Biochemist: What is the target, and where is its site?

Structural biologist: It is a DUF86 domain-containing protein from Oscillospiraceae. The site spans a loop and nearby helices.

Biochemist: The binder is an antibody Fv, numbered sequentially along each chain.

Target: MNNKDLNVAQHMVAHCERIERYLNRCNNSLDEFMNDELIQDGVTMQLLAMGELTTHFSEEFKLEHPTEIDWRNFKQLRNVCAHRYGTLDYKTIWDIVIGELPQVKIFFEGIIKE

Starting design: VH: QVQLQQPGTDLVKPGASVKLSCKASGYPLVMDRIHWVKQRPGQGLEWIGNIDFLFDNINQNEKFKNKATLTVDKSSSTAYMHLSSLTSEDSAVYYCAILRGGIQYWGQGTTLTVSS VL: DIVMTQSQKFMSTSVGDRVSVTCKASQNIRRYVAWYQQKPGQSPKALIYSASSRLSGVPDRFTGSGSGTDFTLTISDVQSEDLTEYFCEQYFNFLFTFGGGTKLEIK

Folding the sequences together gives this model.
């Protein structure tokens, strides 16, 4: 793993931490999230940034971790966040950040500590 | 605790179709994939394909392209595999699984019997 | 398609022995190999991923090795419960393939 991949992993963790801070502001409540357009937009922008960051990992790094991160789905998430405005399903965004993102954060934290 | 729940058995006639289910519980599946694996009696494991819950993206063994159709219902956390034009060769145990590096969960399998 | 070949379908061993189950890939798949144990009437159980990484709860007597095309699962100090079937699996390039299986039997 090269220094560029390490730097990208650090940015991935930073985005996860920012999303956590945003969710704390809506008390980690689905109802509050669904009624707070500012938090919705902030979380969506972080997911868009994380999806874009997946293109900055080396191909070797992605080949070393083919199942721990679904690289295709992360890249596709960026496109959905960028191009689906006005029709974006915020319940789906919530499910991603509550259900999947903690494991993603743990994975990249492990990469950083190596 | 994560569980993948499958019905235990299904009995069908040749030429019919069947839809096998795999319900996930205790796991936030939004970006994960459900894999389907076939095992005929006394035989090895054969990977059929996988599907993710978020985008319905499918990777599939070409051998099963015209036999198996994979779908998901995100709202019920349930994956489905539709098997068409059943023959005795389709009699097998069908497993669903999450296969994610050091995280792996297997259903108990559905035993499908195709018999006249 | 990447073919995974387990050349021996059956192997004889004794409790306390060391046995090695081999698997050969039809192309370089780096370290993207998993090993599974399956007891009769049960779902497969993953033992090893990434060629040599043990899953949580898997005894130390199971070790995986190899990279590229040649992979080995070694069982040291074989126990009676280890006398069952083992499959290798590749997960390179998002398409998964299992080996044909190797059944360990009492000598």
């Amino acid at each position: 793993m090269n220094n560029k991949d390490l730097n990208v992993a650090q940015h991935m963790v930073a985005h996860c931490e920012r999303i956590e801070r945003y969710l704390n502001r809506c008390n980690n409540s689905l109802d509050e999230f669904m009624n707070d357009e500012l938090i919705q937009d902030g979380v969506t922008m972080q997911l868009l940034a994380m999806g874009e960051l997946t293109t900055h990992f080396s191909e070797e790094f992605k080949l070393e971790h083919p199942t721990e991160i679904d690289w295709r789905n992360f890249k596709q998430l960026r496109n959905v966040c960028a191009h689906r405005y006005g029709t974006l399903d915020y319940k789906t965004i919530w499910d991603i950040v509550i259900g999947e993102l903690p494991q993603v954060k743990i994975f990249f934290e492990g990469i950083i500590k190596e | 605790q994560v569980q993948l729940q499958q019905p235990g058995t299904d009995l069908v006639k040749p030429g019919a179709s069947v839809k096998l289910s795999c319900k996930a519980s205790g796991y936030p599946l939004v970006m994960d994939r459900i894999h389907w694996v076939k095992q005929r009696p006394g035989q090895g494991l054969e990977w059929i394909g996988n599907i993710d819950f978020l985008f319905d993206n499918i990777n599939q063994n070409e051998k099963f392209k015209n036999k198996a159709t994979l779908t998901v219902d995100k709202s019920s956390s349930t994956a489905y595999m539709h098997l068409s034009s059943l023959t005795s060769e389709d009699s097998a145990v069908y497993y669903c699984a999450i296969l994610r590096g050091g995280i792996q969960y297997w259903g108990q399998g559905t035993t499908l019997t195709v018999s006249s | 398609d990447i073919v995974m070949t387990q050349s021996q379908k059956f192997m004889s061993t004794s409790v306390g022995d060391r046995v090695s189950v081999t698997c050969k890939a039809s192309q370089n798949i780096r370290r993207y190999v998993a090993w599974y144990q399956q007891k009769p009437g049960q779902s497969p159980k993953a033992l090893i991923y990434s060629a040599s990484s043990r899953l949580s709860g898997v005894p130390d007597r199971f070790t995986g090795s190899g990279s590229g095309t040649d992979f080995t699962l070694t069982i040291s100090d074989v126990q009676s419960e280890d006398l069952t079937e083992y499959f290798c699996e590749q997960y390179f390039n998002f398409l998964f393939t299992f080996g044909g299986g190797t059944k360990l039997e009492i000598k």

Structural biologist: I prefix binder residues with VH or VL; all others belong to the target. Every structure and outcome here is computed rather than measured.

Biochemist: Each mutant is compared with the template, our best design so far. Could VH Phe55Tyr weaken the interaction?

Structural biologist: Yes, it likely does, so we keep the starting design. The edit adds a hydroxyl in CDR-H2, but neither version docks reliably enough for contacts to explain the loss.

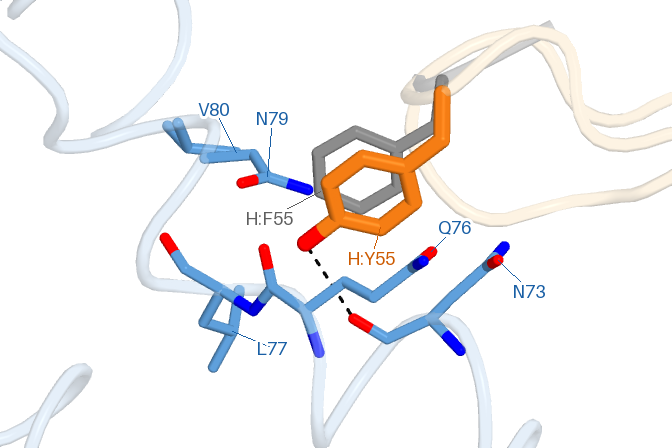
VH Phe55Tyr near target Asn73, Gln76, Leu77 and Val80, with the old side chain gray, the new one orange and target residues blue. In every panel, a dashed line is a polar contact in that particular model; a bond that most other predictions lack is treated as absent in the text.

Biochemist: Which way does binding move with VH Asp32Glu?

Structural biologist: No real change is predicted, and the template stays. This CDR-H1 side chain lengthens but remains acidic, and the pose is still uncertain.

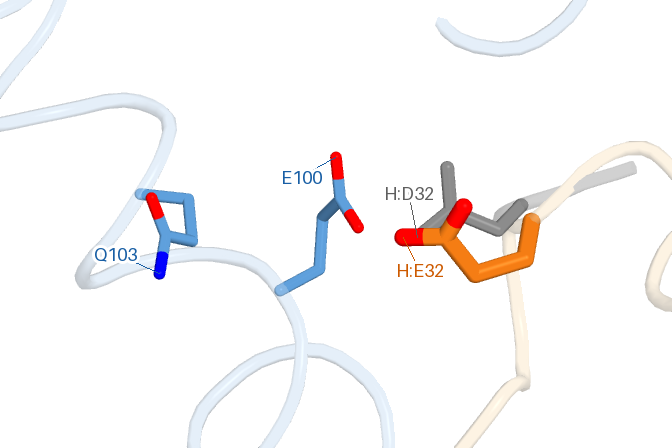
VH Asp32Glu near target Glu100 and Gln103.

Biochemist: Is the effect of VH Arg100Asp positive, negative or null?

Structural biologist: Negative, by prediction, so we drop it. Reversing this CDR-H3 charge might be unwelcome near an acidic surface, but without a dependable pose that is conjecture.

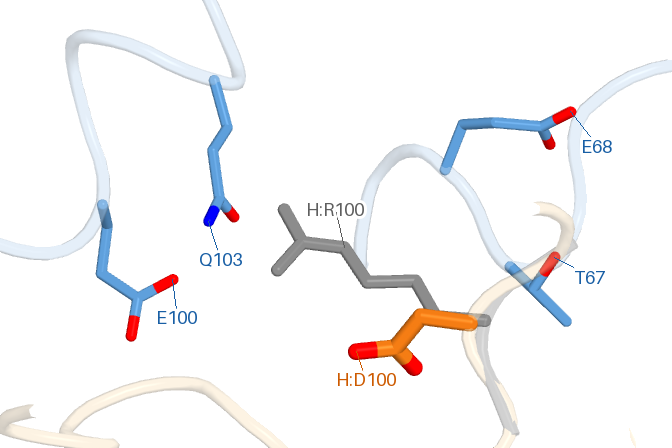
VH Arg100Asp near target Thr67, Glu68, Glu100 and Gln103.

Biochemist: Might VH Gly102Thr weaken binding?

Structural biologist: Unlikely; it should strengthen it, and this mutant becomes the template. The complex now has a defined pose, although the threonine makes no consistent target contact. Replacing a flexible glycine may help by restricting the shape of CDR-H3.

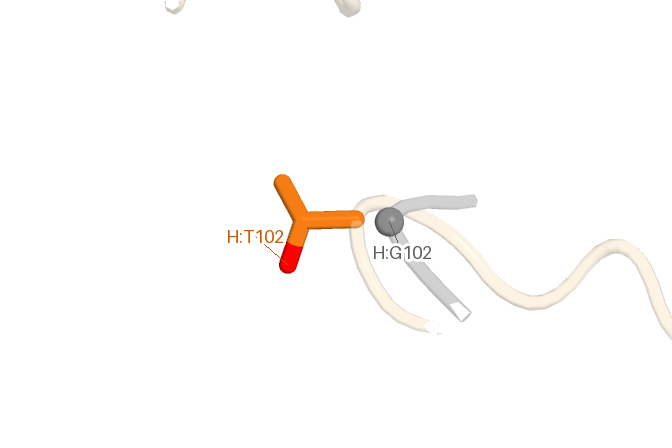
VH Gly102Thr, with no target residue close enough to draw.

Biochemist: What direction do you expect for VH Pro28Ser + VH Leu54Lys + VL Tyr49Trp?

Structural biologist: Sharply downward, so the template stands. In it, VH Pro28 grazes Gly99, VH Leu54 rests against Ile96, and the framework residue VL Tyr49 hydrogen-bonds to Thr67. The mutant has no reliable pose. A charge against Ile96 or the missing tyrosine hydroxyl could be costly, but we cannot separate the edits.

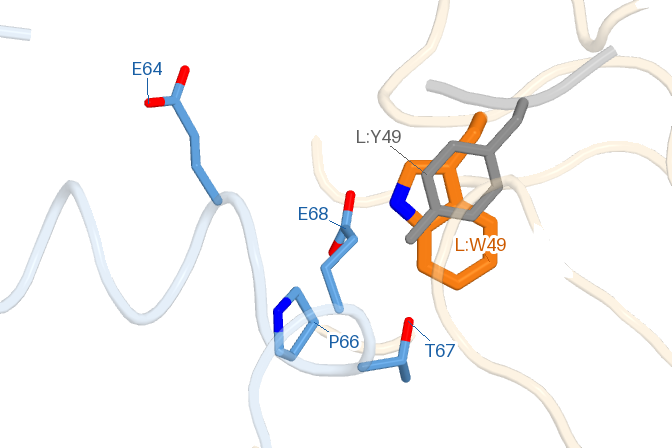
VL Tyr49Trp near target Glu64, Pro66, Thr67 and Glu68.

Biochemist: And VH Pro28Thr alone: positive, negative or null?

Structural biologist: The predicted effect is negative, and we keep proline. A faint contact with Gly99 gives way to a faint one with Asp95, which explains little. Proline's rigidity may be what matters to CDR-H1.

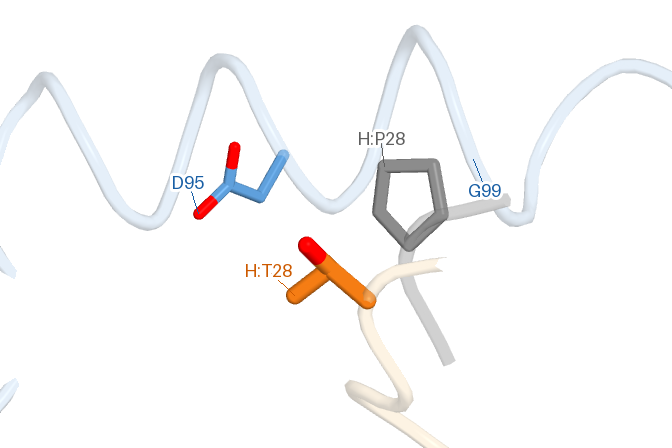
VH Pro28Thr near target Asp95 and Gly99.

Biochemist: Could VL Tyr32Lys loosen the complex?

Structural biologist: Probably not; it should tighten it, giving us a new template. This CDR-L1 tyrosine lies against Leu63 and Glu64 and hydrogen-bonds to their backbones. Lysine keeps the Glu64 backbone bond, packs against Glu64 and Pro66, and adds a salt bridge to Glu64. That charge pairing plausibly outweighs losing the ring.

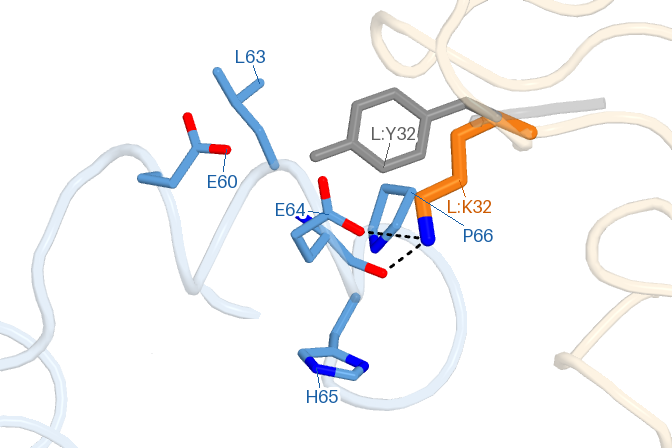
VL Tyr32Lys near target Leu63, Glu64, His65 and Pro66.

Biochemist: Where does binding go with VH Tyr27Asn + VH Arg33Phe + VL Tyr91Met?

Structural biologist: Steeply down in the model, so none is retained. In the template, VH Tyr27 packs against Ile98 and Gly99 and hydrogen-bonds to the Ile98 backbone. VH Arg33 forms a salt bridge with Asp70, despite the like charge of Arg72 nearby, and VL Tyr91 leans on Pro66 and Thr67. With all three replaced, the pose becomes uncertain, and no single edit can be blamed.

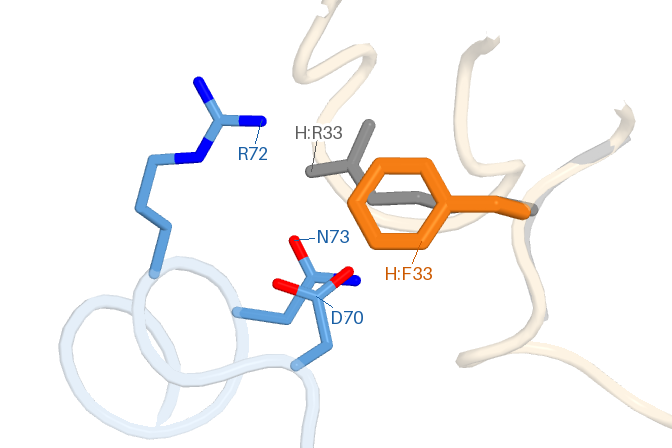
VH Arg33Phe near target Asp70, Arg72 and Asn73.

Biochemist: Is VH Asp52Asn positive, negative or null for affinity?

Structural biologist: Strongly negative, as predicted on this template, which we keep. The CDR-H2 aspartate packs against Asn73 and hydrogen-bonds to it, whereas the mutant finds no convincing pose. The amide removes a charge and turns an acceptor into a donor, which this particular arrangement may tolerate poorly.

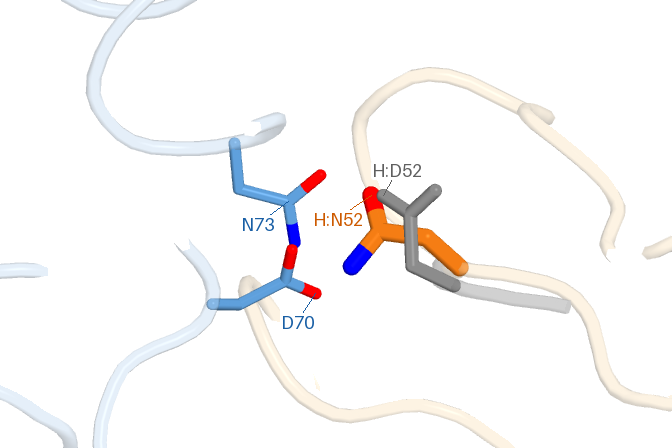
VH Asp52Asn near target Asp70 and Asn73.

Biochemist: Could VH Gly101Leu weaken the interaction?

Structural biologist: Yes, it likely does, so glycine stays. Its backbone hydrogen bond to Thr67 is replaced by leucine packing against Glu68. VH Ile103 gains packing on Gln103, and VL Lys32 switches its salt bridge from Glu64 to Glu68. However, VL Arg30 loses a bridge to Glu60, and VL Tyr49 its bond to Thr67. The added bulk seems to shift the interface at a net cost.

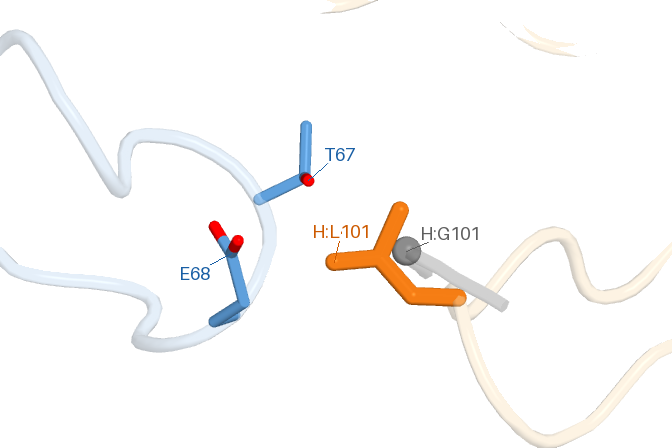
VH Gly101Leu near target Thr67 and Glu68.

Biochemist: Which direction for VH Leu29Phe + VH Asp32Leu + VH Ile103Leu?

Structural biologist: Upward: modelled binding improves, and all three enter the template. VH position 29 has no persistent target contact either way. VH Leu32 only brushes Glu100, but removes an acid that sat close to that like charge. VH Leu103 packs against Gln103, which isoleucine only grazed. Less repulsion and closer packing may both help, though neither is tested alone.

Elsewhere, VH Tyr27 gains a hydrogen bond to the Gly99 backbone, VL Lys32 gains one to His65, and VH Pro28 settles against Ile98. The losses are VH Asp52's packing on Asn73, VH Gly101's bond to Thr67 and VL Arg30's bridge to Glu60.

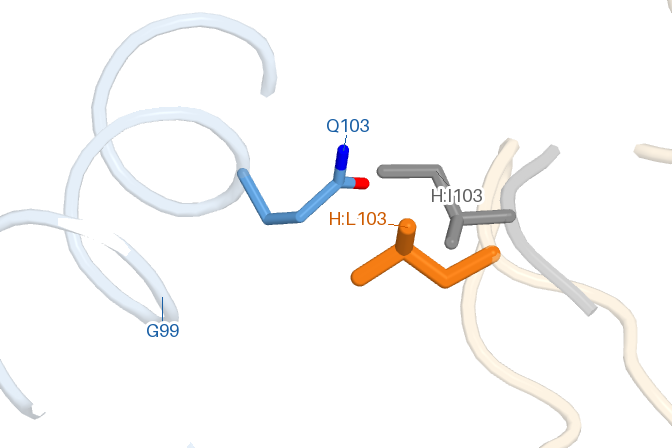
VH Ile103Leu near target Gly99 and Gln103, with the old binder laid onto the new pose.

Biochemist: Would you call VL Phe92Lys positive, negative or null?

Structural biologist: Positive, in the prediction, and we carry it forward. The CDR-L3 phenylalanine only skims Glu64 and Pro66, while lysine forms a salt bridge with Glu64. VH Thr102 also gains a backbone hydrogen bond to Gln103, and VL Phe94 packs against Thr67. Once again, a cation appears to suit this acidic patch better than a ring.

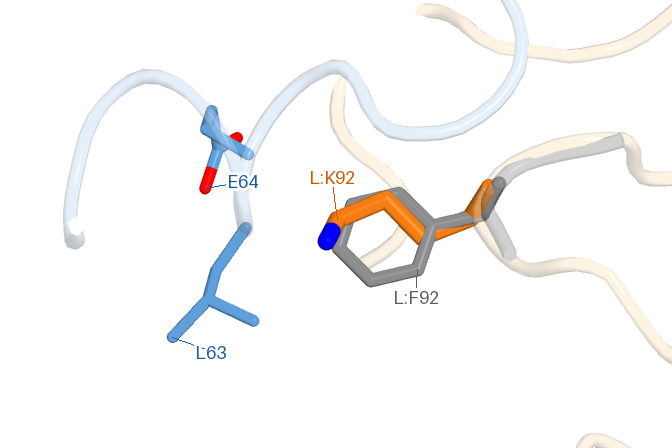
VL Phe92Lys near target Leu63 and Glu64.

Biochemist: Might VL Lys92Tyr weaken binding?

Structural biologist: Yes, that is expected, so lysine remains. Tyrosine trades the salt bridge for glancing contacts with Leu63, Glu64 and Pro66. The new VH Thr102 and VL Phe94 contacts disappear, as does VH Arg100's packing on Gln103. Both aromatics trail lysine here, which points to the charge.

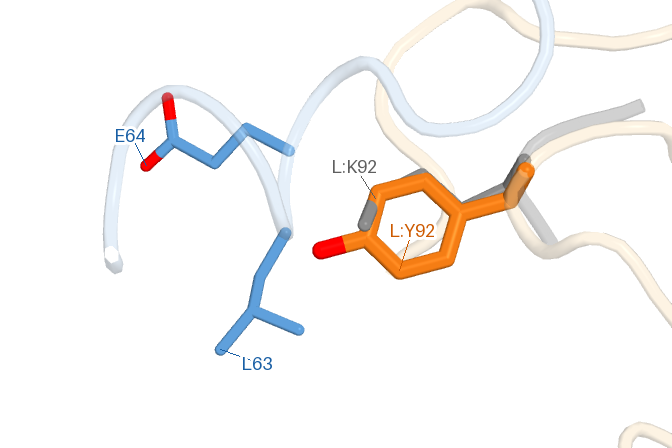
VL Lys92Tyr near target Leu63 and Glu64.

Biochemist: How does binding shift with VH Arg100Gly?

Structural biologist: Far downward, the model says, and we keep arginine. It forms a salt bridge with Glu100, hydrogen-bonds to the Glu68 backbone and packs against Gln103; glycine holds no lasting contact. The backbones of VH Met31 and VH Leu32 now bond to Glu100, and VH Pro28 packs against Gly99. But VH Leu54 leaves Ile96, VH Thr102 loses its backbone bond to Gln103, and VL Lys92 loses its salt bridge. Together with the aspartate mutant, this suggests a long cation anchors the interface here.

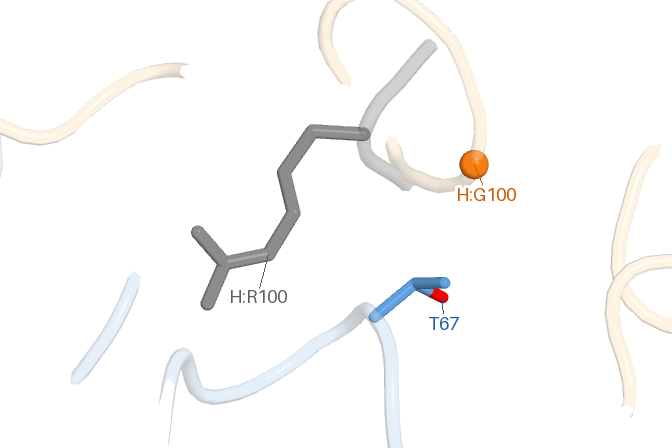
VH Arg100Gly near target Thr67, with the old binder laid onto the new pose.

Biochemist: Is VH Ile58Lys positive, negative or null?

Structural biologist: Essentially null by prediction, so the template is unchanged. This CDR-H2 isoleucine has no regular target contact. The lysine hydrogen-bonds to Arg72, but through its own backbone, so its charge seems to find no partner.

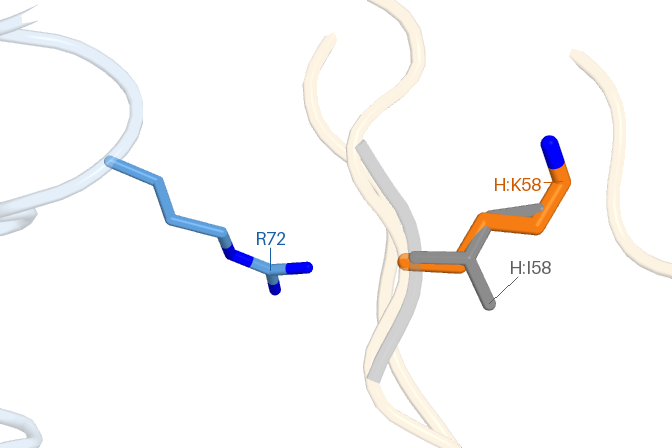
VH Ile58Lys near target Arg72.

Biochemist: Could VH Asp52Asn weaken the interaction on the present template?

Structural biologist: Unlikely; it should stay similar, and aspartate remains. The hydrogen bond to Asn73 fades to a light touch. Since the same edit is very costly on the earlier template, contacts gained in between may make the pose less dependent on this residue.

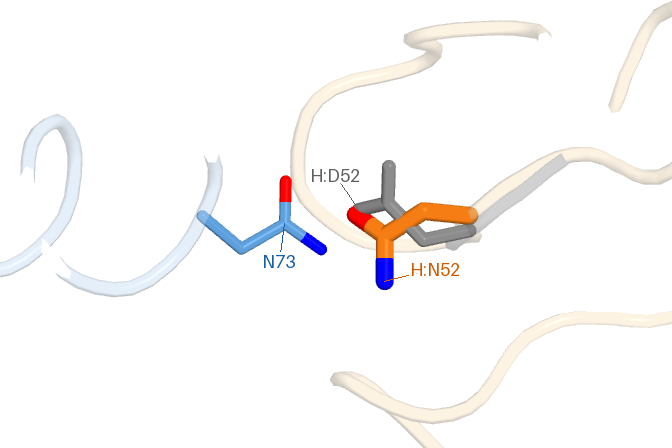
VH Asp52Asn near target Asn73.

Biochemist: Does VL Arg30Lys move binding in either direction?

Structural biologist: No appreciable change is expected, so we keep arginine. Both side chains pack against Glu64 from CDR-L1 and form a salt bridge with it, so either cation appears to serve.

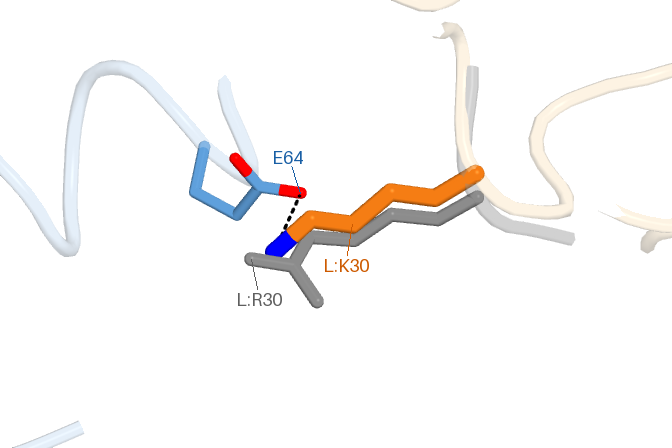
VL Arg30Lys near target Glu64.

Biochemist: Which design is best overall?

Structural biologist: The one with VH Leu29Phe + VH Asp32Leu + VH Gly102Thr + VH Ile103Leu + VL Tyr32Lys + VL Phe92Lys. It is predicted to bind far better than the start, with a confidently modelled interface.

Final design: VH: QVQLQQPGTDLVKPGASVKLSCKASGYPFVMLRIHWVKQRPGQGLEWIGNIDFLFDNINQNEKFKNKATLTVDKSSSTAYMHLSSLTSEDSAVYYCAILRGTLQYWGQGTTLTVSS VL: DIVMTQSQKFMSTSVGDRVSVTCKASQNIRRKVAWYQQKPGQSPKALIYSASSRLSGVPDRFTGSGSGTDFTLTISDVQSEDLTEYFCEQYKNFLFTFGGGTKLEIK

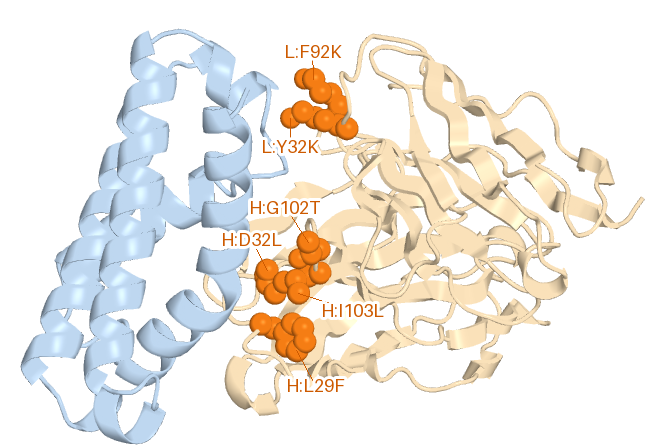
The whole final complex, with the target pale blue, the binder pale orange and side chains that differ from the start as orange spheres.

Biochemist: So what does this target want from a binder?

Structural biologist: The predictions favor cations facing its acids: VH Arg100 at Glu100, VL Lys32 at Glu68, and VL Lys92 plus arginine or lysine at VL position 30 for Glu64. VH Arg33 pairs with Asp70, though it is never changed alone.

They also favor ring and nonpolar side chains along the helices, with VH Tyr27, VH Pro28, VH Val30, VH Met31 and VH Leu54 covering Asp95 to Glu100. VH Phe55 lies against Leu77 and Val80, and VH Leu103 against Gln103, while VL Phe94 and VL Phe96 meet the loop at Thr67. Polar groups supply hydrogen bonds: VH Asp52 and VH Asn57 to Asn73, and VH Thr102 to Gln103. Several of these roles rest on modelled contacts alone.

The predictions argue against aspartate or glycine at VH position 100, leucine's bulk at VH 101, threonine at VH 28, and aromatics replacing the lysines at VL 32 and VL 92. Tyrosine at VH 55 and asparagine at VH 52 also call for caution, although their predicted cost appears only on earlier templates.